# Binder edits against a gammaproteobacterial leucine rich repeat variant

Target, a leucine rich repeat variant from Gammaproteobacteria: MIDSAEDFKTLCKNEDDTTFAHQTAPIEVWTEILNTYPHLARCVAANKNIPDEIIERLSKNNDIDIRWKIATKRKLNRTIFERLAIDSDATIRHRIVCNPKVPRNILQQLSKDPDPMVASSAIRKLDT

Starting binder: MTEEELLAELARMANAGKSVEEVEAFAEAYFRENPDTDSWAQERILSKIKIIVLGIGSVPFDDD

Here is the predicted structure of the unmutated complex.
Amino acid sequence: MIDSAEDFKTLCKNEDDTTFAHQTAPIEVWTEILNTYPHLARCVAANKNIPDEIIERLSKNNDIDIRWKIATKRKLNRTIFERLAIDSDATIRHRIVCNPKVPRNILQQLSKDPDPMVASSAIRKLDT
Amino acid sequence: MTEEELLAELARMANAGKSVEEVEAFAEAYFRENPDTDSWAQERILSKIKIIVLGIGSVPFDDD
Repeated sequence: MIDSAEDFKTLCKNEDDTTFAHQTAPIEVWTEILNTYPHLARCVAANKNIPDEIIERLSKNNDIDIRWKIATKRKLNRTIFERLAIDSDATIRHRIVCNPKVPRNILQQLSKDPDPMVASSAIRKLDT
Repeated sequence: MTEEELLAELARMANAGKSVEEVEAFAEAYFRENPDTDSWAQERILSKIKIIVLGIGSVPFDDD
């Protein structure tokens, strides 16, 4: 368990540490990291045990690669699916179509997406 | 070359019938010649190639 933002800062320096990717922390610790060390947001996004509230905050990040990392997670809740499905970048919306847990109503919404690759991919997935 | 221009070239290769391995090799060669390319952007671009060439079921997920 990560007990402080400073402990997390130490862990982020070792990208190959598999215990880092599965470490847990109280939501207050994740919040402090993002407020105090916003340059570590990628390390937070790479963690596989961040709470839904932190995933939602990261889904709004200006860094497309952070939003992409969030979109690659299988276990997104409905609110996060809804947010990423209306992302300004078609790359993110297309990644949501790829998620095997995407709710059907969101897939139906994406079948009418203005980006033709997003729309065609969503249509094909609905037909399966 | 911008990321947008790189992605357009990769899409043209895919539409011309190039294999996923051929398109990935082109992108990786570009990254080697342009070592300042963000590593997370490289991963995203390579994942997009797989989606374009192989389809939406072919991409890895972070929490699996």

All structures and binding effects described here, however plausible, are computed predictions and not measurements.

## The entry to binder helix 3 and the C-terminal loop

Trial 1 is p.Asp38Lys + p.Trp40Phe. Binder Asp38, in a loop, forms a salt bridge with target Arg42 and lies near the like-charged Asp65. Binder Trp40, in helix 3, packs against target Arg42, Ala46, Asp65, Ile66 and Lys69. With both edits installed, the binder is predicted to be far inferior, and the starting design remains the parent. No reliable pose emerges. Lysine may repel Arg42, and phenylalanine may cover too little of the surface under the indole, but the two effects cannot be separated.

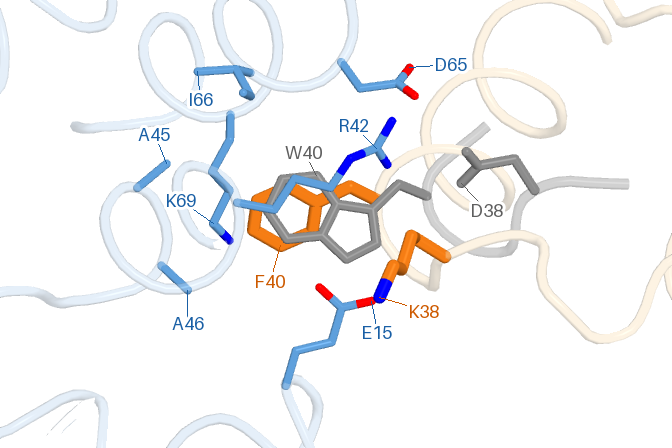
Close-up of p.Asp38Lys + p.Trp40Phe near target Arg42, Ala46, Asp65, Ile66 and Lys69, with old side chains gray, new ones orange and target residues blue. In every panel, a dashed line is a polar contact in that particular model; the text follows the consensus of the predictions, so the two can differ.

Trial 2, p.Ile56Pro + p.Pro60Ser, alters the binder's C-terminal loop. Ile56 rests on target Cys98 and Lys125, while the backbone of Pro60 hydrogen-bonds to target Arg95. The predicted verdict is improved binding, and this variant becomes the parent. Pro56 lies against target Ser121, Arg124 and Lys125, and Ser60 keeps the backbone bond. Binder Phe61 trades target Thr72 for Lys73 and Lys101, and binder Asp63 gains a salt bridge with target Arg74, although binder Ser47 and Val59 lose some packing. Relocating the rigid proline may seat the loop better, but neither edit can be credited alone.

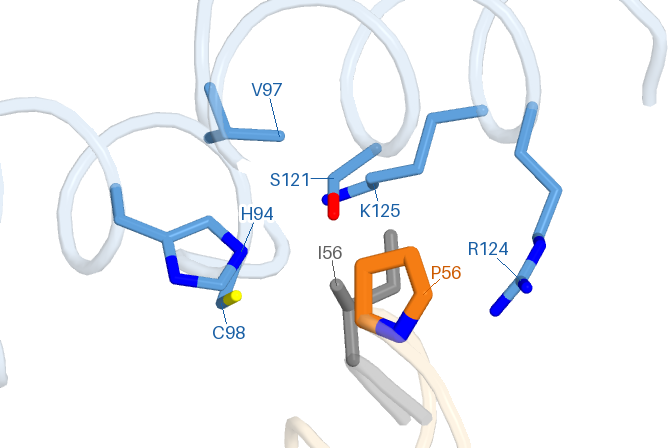
Close-up of p.Ile56Pro with target Cys98, Ser121, Arg124 and Lys125.

## Binder helix 3 opposite target Asp65 and Trp68

Trial 3 is p.Arg44Glu. Binder Arg44, in helix 3, forms a salt bridge with target Asp65 and packs against Trp68. The variant is flagged as probably much looser than the parent and is set aside. It has no dependable pose. Glutamate would remove the ion pair and put a negative charge beside Asp65, a likely source of repulsion.

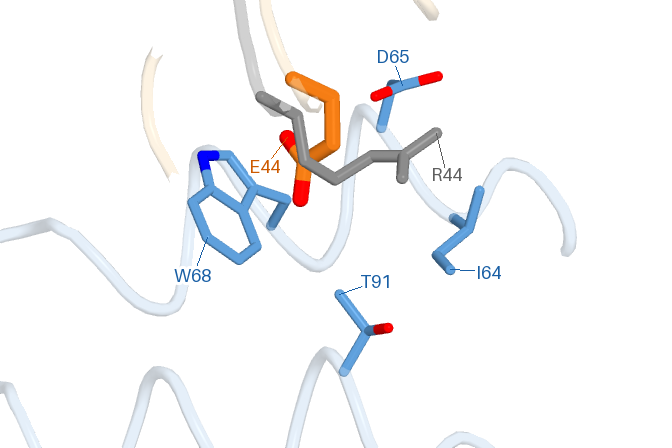
Close-up of p.Arg44Glu, laid onto the parent's pose, with target Ile64, Asp65, Trp68 and Thr91.

Trial 4 is p.Arg44Ala + p.Asp64Glu. It changes the same arginine and the binder's terminal Asp64, which only grazes target Lys48 and Arg74. With this pair installed, the binder is expected to be far inferior, so the parent stands. Its placement on the target is uncertain. Alanine can neither pair with Asp65 nor reach across Trp68, which seems a likelier cause than the conservative terminal edit, though the trial does not isolate it.

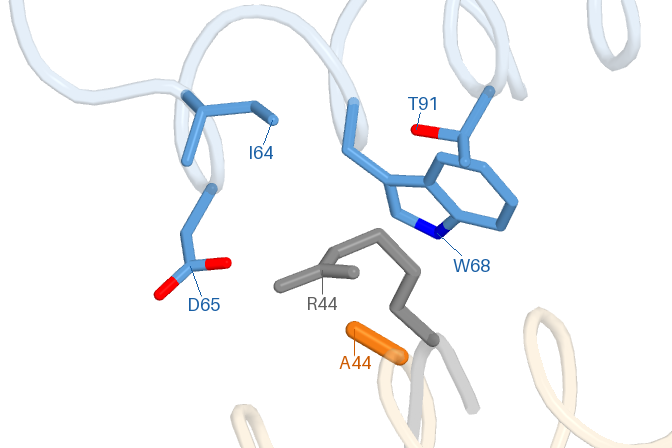
Close-up of p.Arg44Ala with target Ile64, Asp65, Trp68 and Thr91.

Trial 5, p.Arg44Asp, again replaces the binder arginine that contacts target Asp65 and Trp68. The computed verdict is greatly reduced binding, and the edit is dropped. No convincing complex forms. All three replacements lack arginine's positive charge and reach, suggesting that the site depends on one or both.

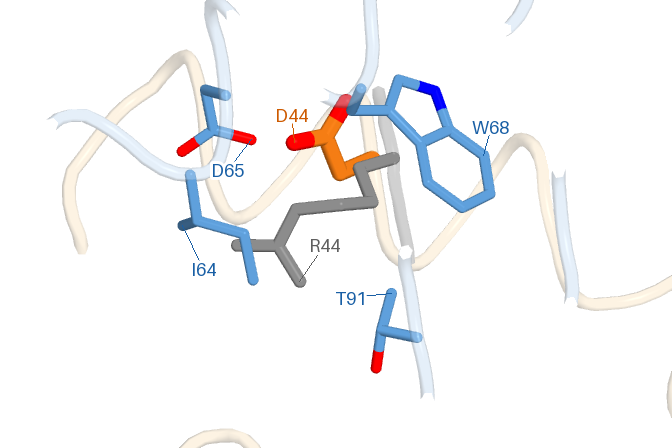
Close-up of p.Arg44Asp, laid onto the parent's pose, with target Ile64, Asp65, Trp68 and Thr91.

Trial 6 is p.Ser47Met. Binder Ser47, one helical turn further on, only brushes target Trp68. Predicted binding is about indistinguishable from that of the parent, which is retained. Met47 packs on Trp68 and binder Phe61 gains target Asn99, but binder Ile52 loses target Met117. The gains and the loss may offset each other.

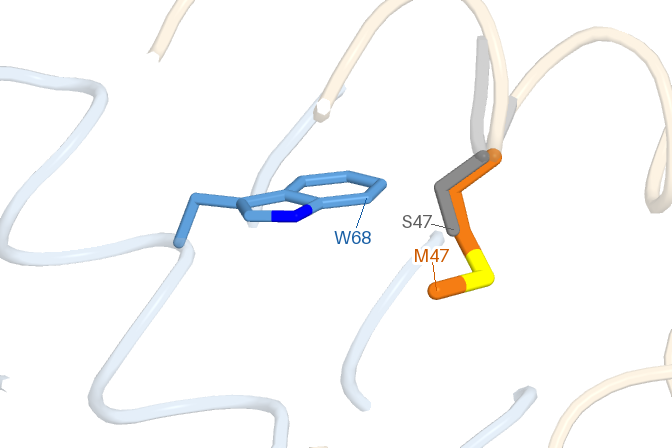
Close-up of p.Ser47Met with target Trp68.

## The binder's C-terminal loop

Trial 7 is p.Pro56Asn. Binder Pro56 lies against target Ser121, Arg124 and Lys125. With asparagine installed, the binder is predicted to be far inferior, and proline stays. The pose shifts, leaving Asn56 on target Cys98 and Ser121. Binder Ser60 loses its backbone bond to target Arg95, and binder Phe61 moves from target Lys73 and Arg74 to Arg95 and Cys98. Since both isoleucine and proline support the earlier pose, this position may need a nonpolar side chain that restricts the backbone.

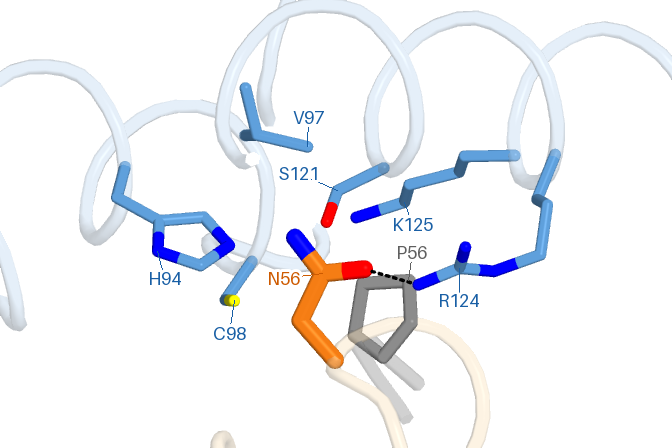
Close-up of p.Pro56Asn with target Cys98, Ser121, Arg124 and Lys125.

Trial 8 is p.Val59Ser, at a binder residue that packs against target Cys98. The modelled verdict is sharply reduced binding, and the parent is kept. The variant cannot be placed with confidence. A small, polar serine probably fails to supply the hydrophobic contact that holds this stretch of loop against the cysteine.

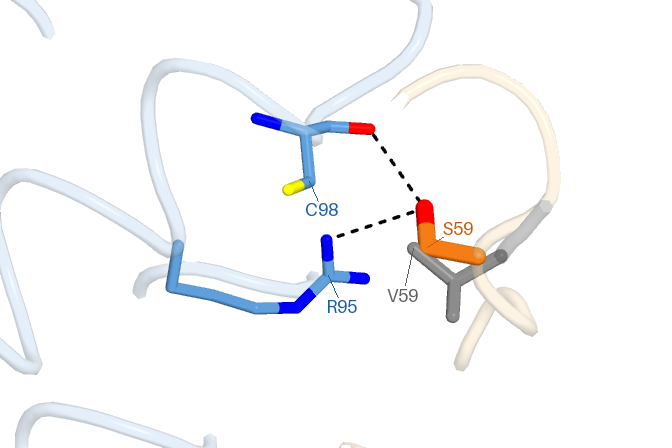
Close-up of p.Val59Ser with target Arg95 and Cys98.

Trial 9 is p.Asp63Glu. Binder Asp63 forms a salt bridge with target Arg74. The variant is flagged as probably looser than the parent and is not carried forward. Glu63 keeps the bridge, and binder Ser47 and Phe61 pick up target Trp68 and Asn99, respectively. However, packing is lost between binder Pro56 and target Lys125, binder Phe61 and target Lys73, and binder Asp62 and target Lys69. The extra methylene may preserve the ion pair at the cost of displacing the surrounding loop.

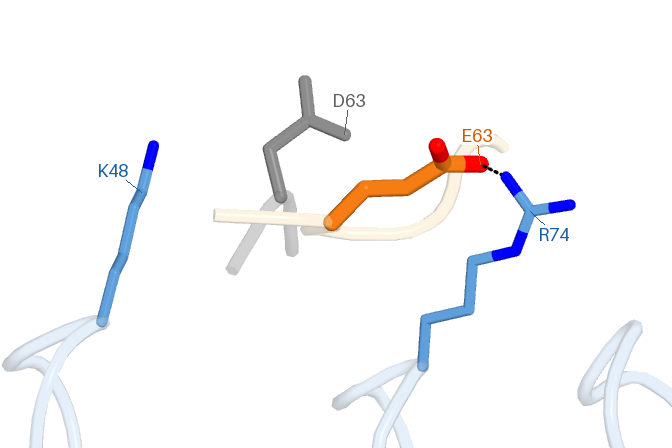
Close-up of p.Asp63Glu with target Lys48 and Arg74.

Trial 10 is p.Gly55Ile. Binder Gly55, just beyond helix 3, makes only marginal contact with target Arg124. With isoleucine installed, the binder is expected to be far inferior, so glycine is retained. There is no trustworthy pose, and so slight an original contact does not explain the loss. Glycine may allow a backbone turn, or a close approach, that a β-branched residue cannot.

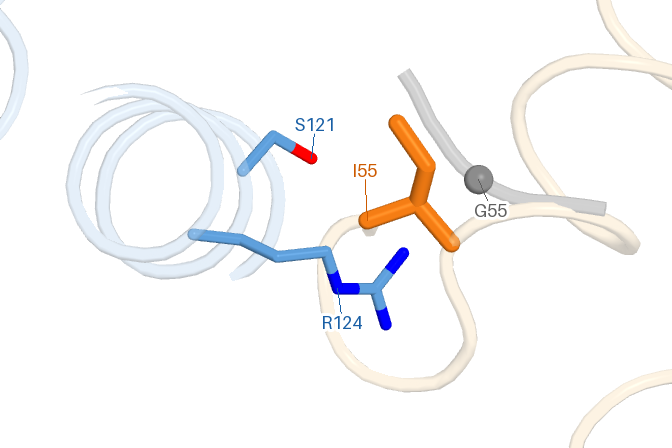
Close-up of p.Gly55Ile, laid onto the parent's pose, with target Ser121 and Arg124.

## Helix 3 and the loop together

Trial 11 is p.Ser47Phe + p.Phe61Ile. Binder Ser47 skims target Trp68, while binder Phe61 packs against target Lys73, Arg74, Pro100 and Lys101. The predicted verdict is reduced binding, and the parent is unchanged. In a shifted pose, Phe47 spreads over target Trp68, Thr91, His94, Arg95 and Cys98. Ile61 moves to target Arg124 and Lys125, making a backbone hydrogen bond to the latter. Binder Trp40, Glu43 and Arg44 gain contacts, but binder Lys48 leaves target Thr91 and binder Ile51 leaves target Cys98. The new packing apparently fails to repay the loss of the old arrangement, and either edit could be responsible.

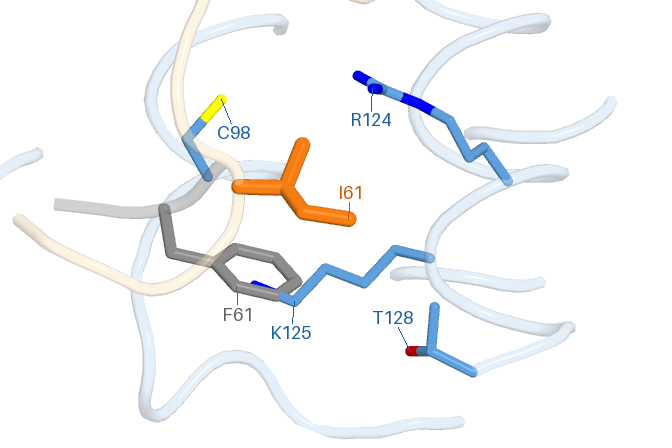
Close-up of p.Phe61Ile, with the old binder laid onto the new pose, beside target Cys98, Arg124, Lys125 and Thr128.

Trial 12 is p.Trp40Tyr + p.Ser60Tyr. Binder Trp40 covers target Arg42, Ala46, Asp65, Ile66 and Lys69, and the backbone of binder Ser60 bonds to target Arg95. The pair is flagged as probably much looser than the parent and is discarded. No reliable pose is found. As in trial 1, a smaller ring may be a poor substitute for the indole, but a bulky tyrosine at position 60 could also disturb the loop.

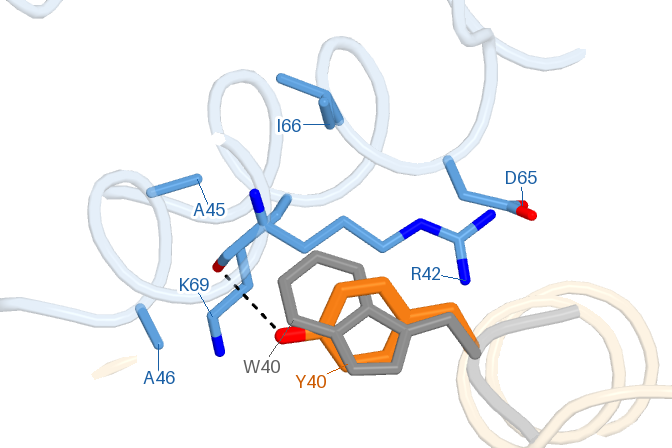
Close-up of p.Trp40Tyr with target Arg42, Ala46, Asp65, Ile66 and Lys69.

Trial 13 is p.Ala41Val + p.Pro56Arg. Binder Ala41, in helix 3, lightly touches target Asp65, and binder Pro56 rests on target Ser121, Arg124 and Lys125. With these edits installed, the binder is predicted to be far inferior, and neither is kept. The pose is unresolved. Arginine would free the loop and bring positive charge toward Arg124 and Lys125, in keeping with the preference inferred in trial 7. Valine, less suited to helices than alanine, may also contribute.

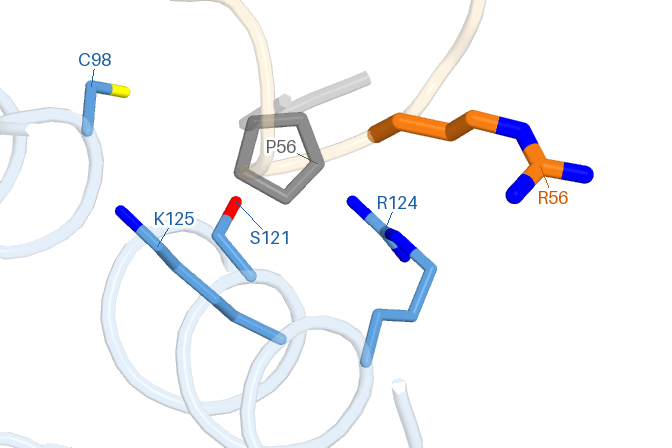
Close-up of p.Pro56Arg with target Cys98, Ser121, Arg124 and Lys125.

## The target surface around Thr91 and Trp68

Trial 14 is p.Lys48Tyr. Binder Lys48, in helix 3, packs against target Thr91 and hydrogen-bonds to it. The computed verdict is improved binding, and the variant becomes the parent. Tyr48 packs on target His94. Binder Ala11, Trp40 and Glu43 gain target Met117, Ala45 and Trp68, respectively, while binder Pro56 loses target Ser121, Arg124 and Lys125. An aromatic ring probably suits the histidine better than a flexible cation does, particularly with target Arg95 nearby. The result also suggests that those proline contacts are dispensable.

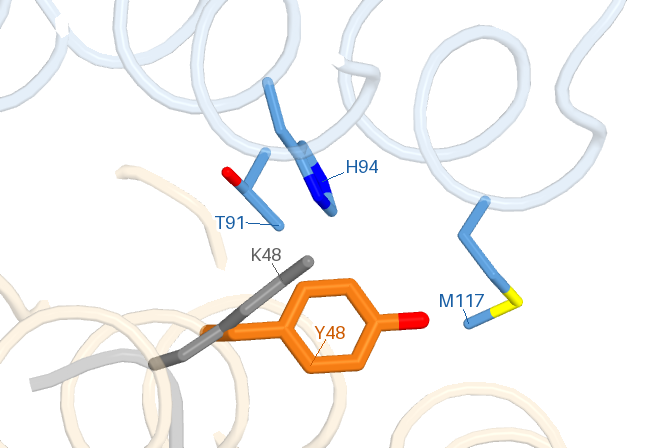
Close-up of p.Lys48Tyr with target Thr91, His94 and Met117.

Trial 15 is p.Leu7Phe. Binder Leu7, in helix 1, is at the edge of contact with target Thr91. The variant is flagged as probably indistinguishable from the parent, and leucine stays. Phe7 packs on Thr91, but binder Tyr48 loses target His94, so one contact may simply replace another.

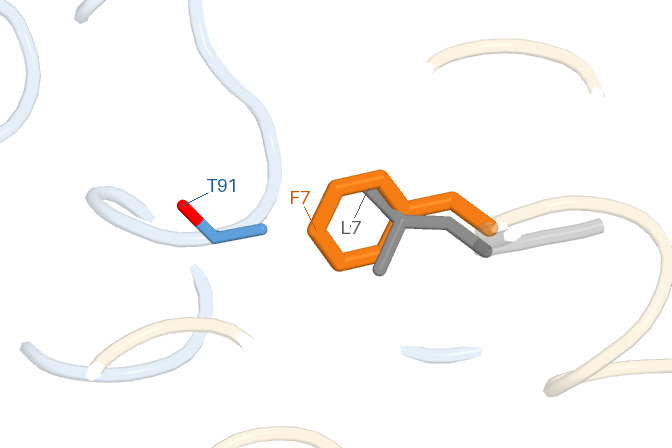
Close-up of p.Leu7Phe with target Thr91.

Trial 16 is p.Ser47Gly. In the current parent, binder Ser47 packs against target Trp68. With glycine installed, the binder is predicted to be superior, and the edit is kept. Gly47 scarcely meets Trp68, but binder Tyr48 gains target Thr91 and binder Ile51 gains target Arg95. Packing is lost between binder Ala11 and target Met117, binder Glu43 and target Trp68, and binder Arg44 and target Thr91. Removing the side chain may let the helix settle more favorably despite glycine's low helix propensity. Methionine was neutral in an earlier parent, however, so size alone does not explain the result.

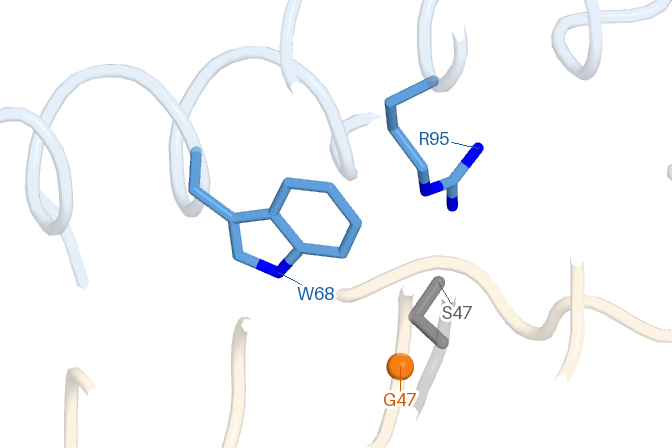
Close-up of p.Ser47Gly with target Trp68 and Arg95.

## The resulting interface

The best design carries p.Ser47Gly + p.Lys48Tyr + p.Ile56Pro + p.Pro60Ser. It is predicted to bind far better than the starting binder, with a confidently modelled interface.

Final binder: MTEEELLAELARMANAGKSVEEVEAFAEAYFRENPDTDSWAQERILGYIKIIVLGPGSVSFDDD

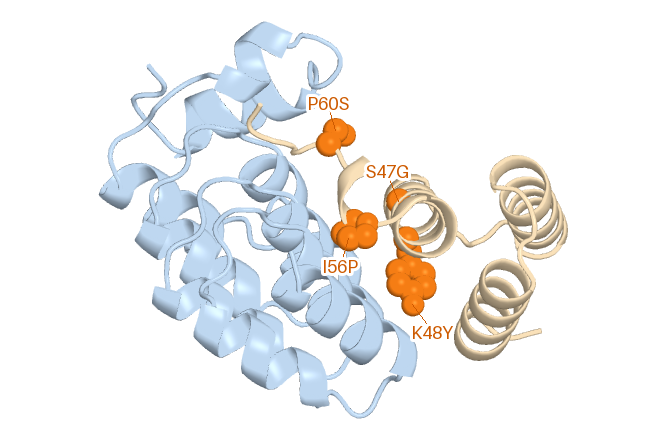
The whole final complex, with the target pale blue, the binder pale orange and side chains that differ from the start shown as orange spheres.

The predictions favor a binder whose helix 3 presents a long, positive Arg44 to target Asp65 and Trp68, and an aromatic Tyr48 to target Thr91 and His94, with glycine at position 47. They also support keeping the broad ring of binder Trp40 on the patch around target Ala46 and Ile66, and binder Asp38 beside target Arg42, although these were changed only in combination with other edits. Binder Ile51 and Ile52, never varied, supply nonpolar packing at target Cys98 and Met117.

In the binder's loop, the predictions favor Gly55, a rigid, nonpolar Pro56 and a hydrophobic Val59, the latter two resting on target Cys98. Binder Ser60 bonds through its backbone to target Arg95, and binder Phe61, also changed only in combination, lies among target Arg74, Arg95, Asn99 and Pro100. The acidic tail, Asp62 to Asp64, complements target Lys48, Lys69, Lys73 and Arg74, with the shorter aspartate preferred at position 63.

The predictions disfavor acidic residues at binder position 44, branched bulk at 55, and polar replacements at 56 or 59. They give no reward for added bulk at positions 7 or 47, where each new contact comes with a loss elsewhere.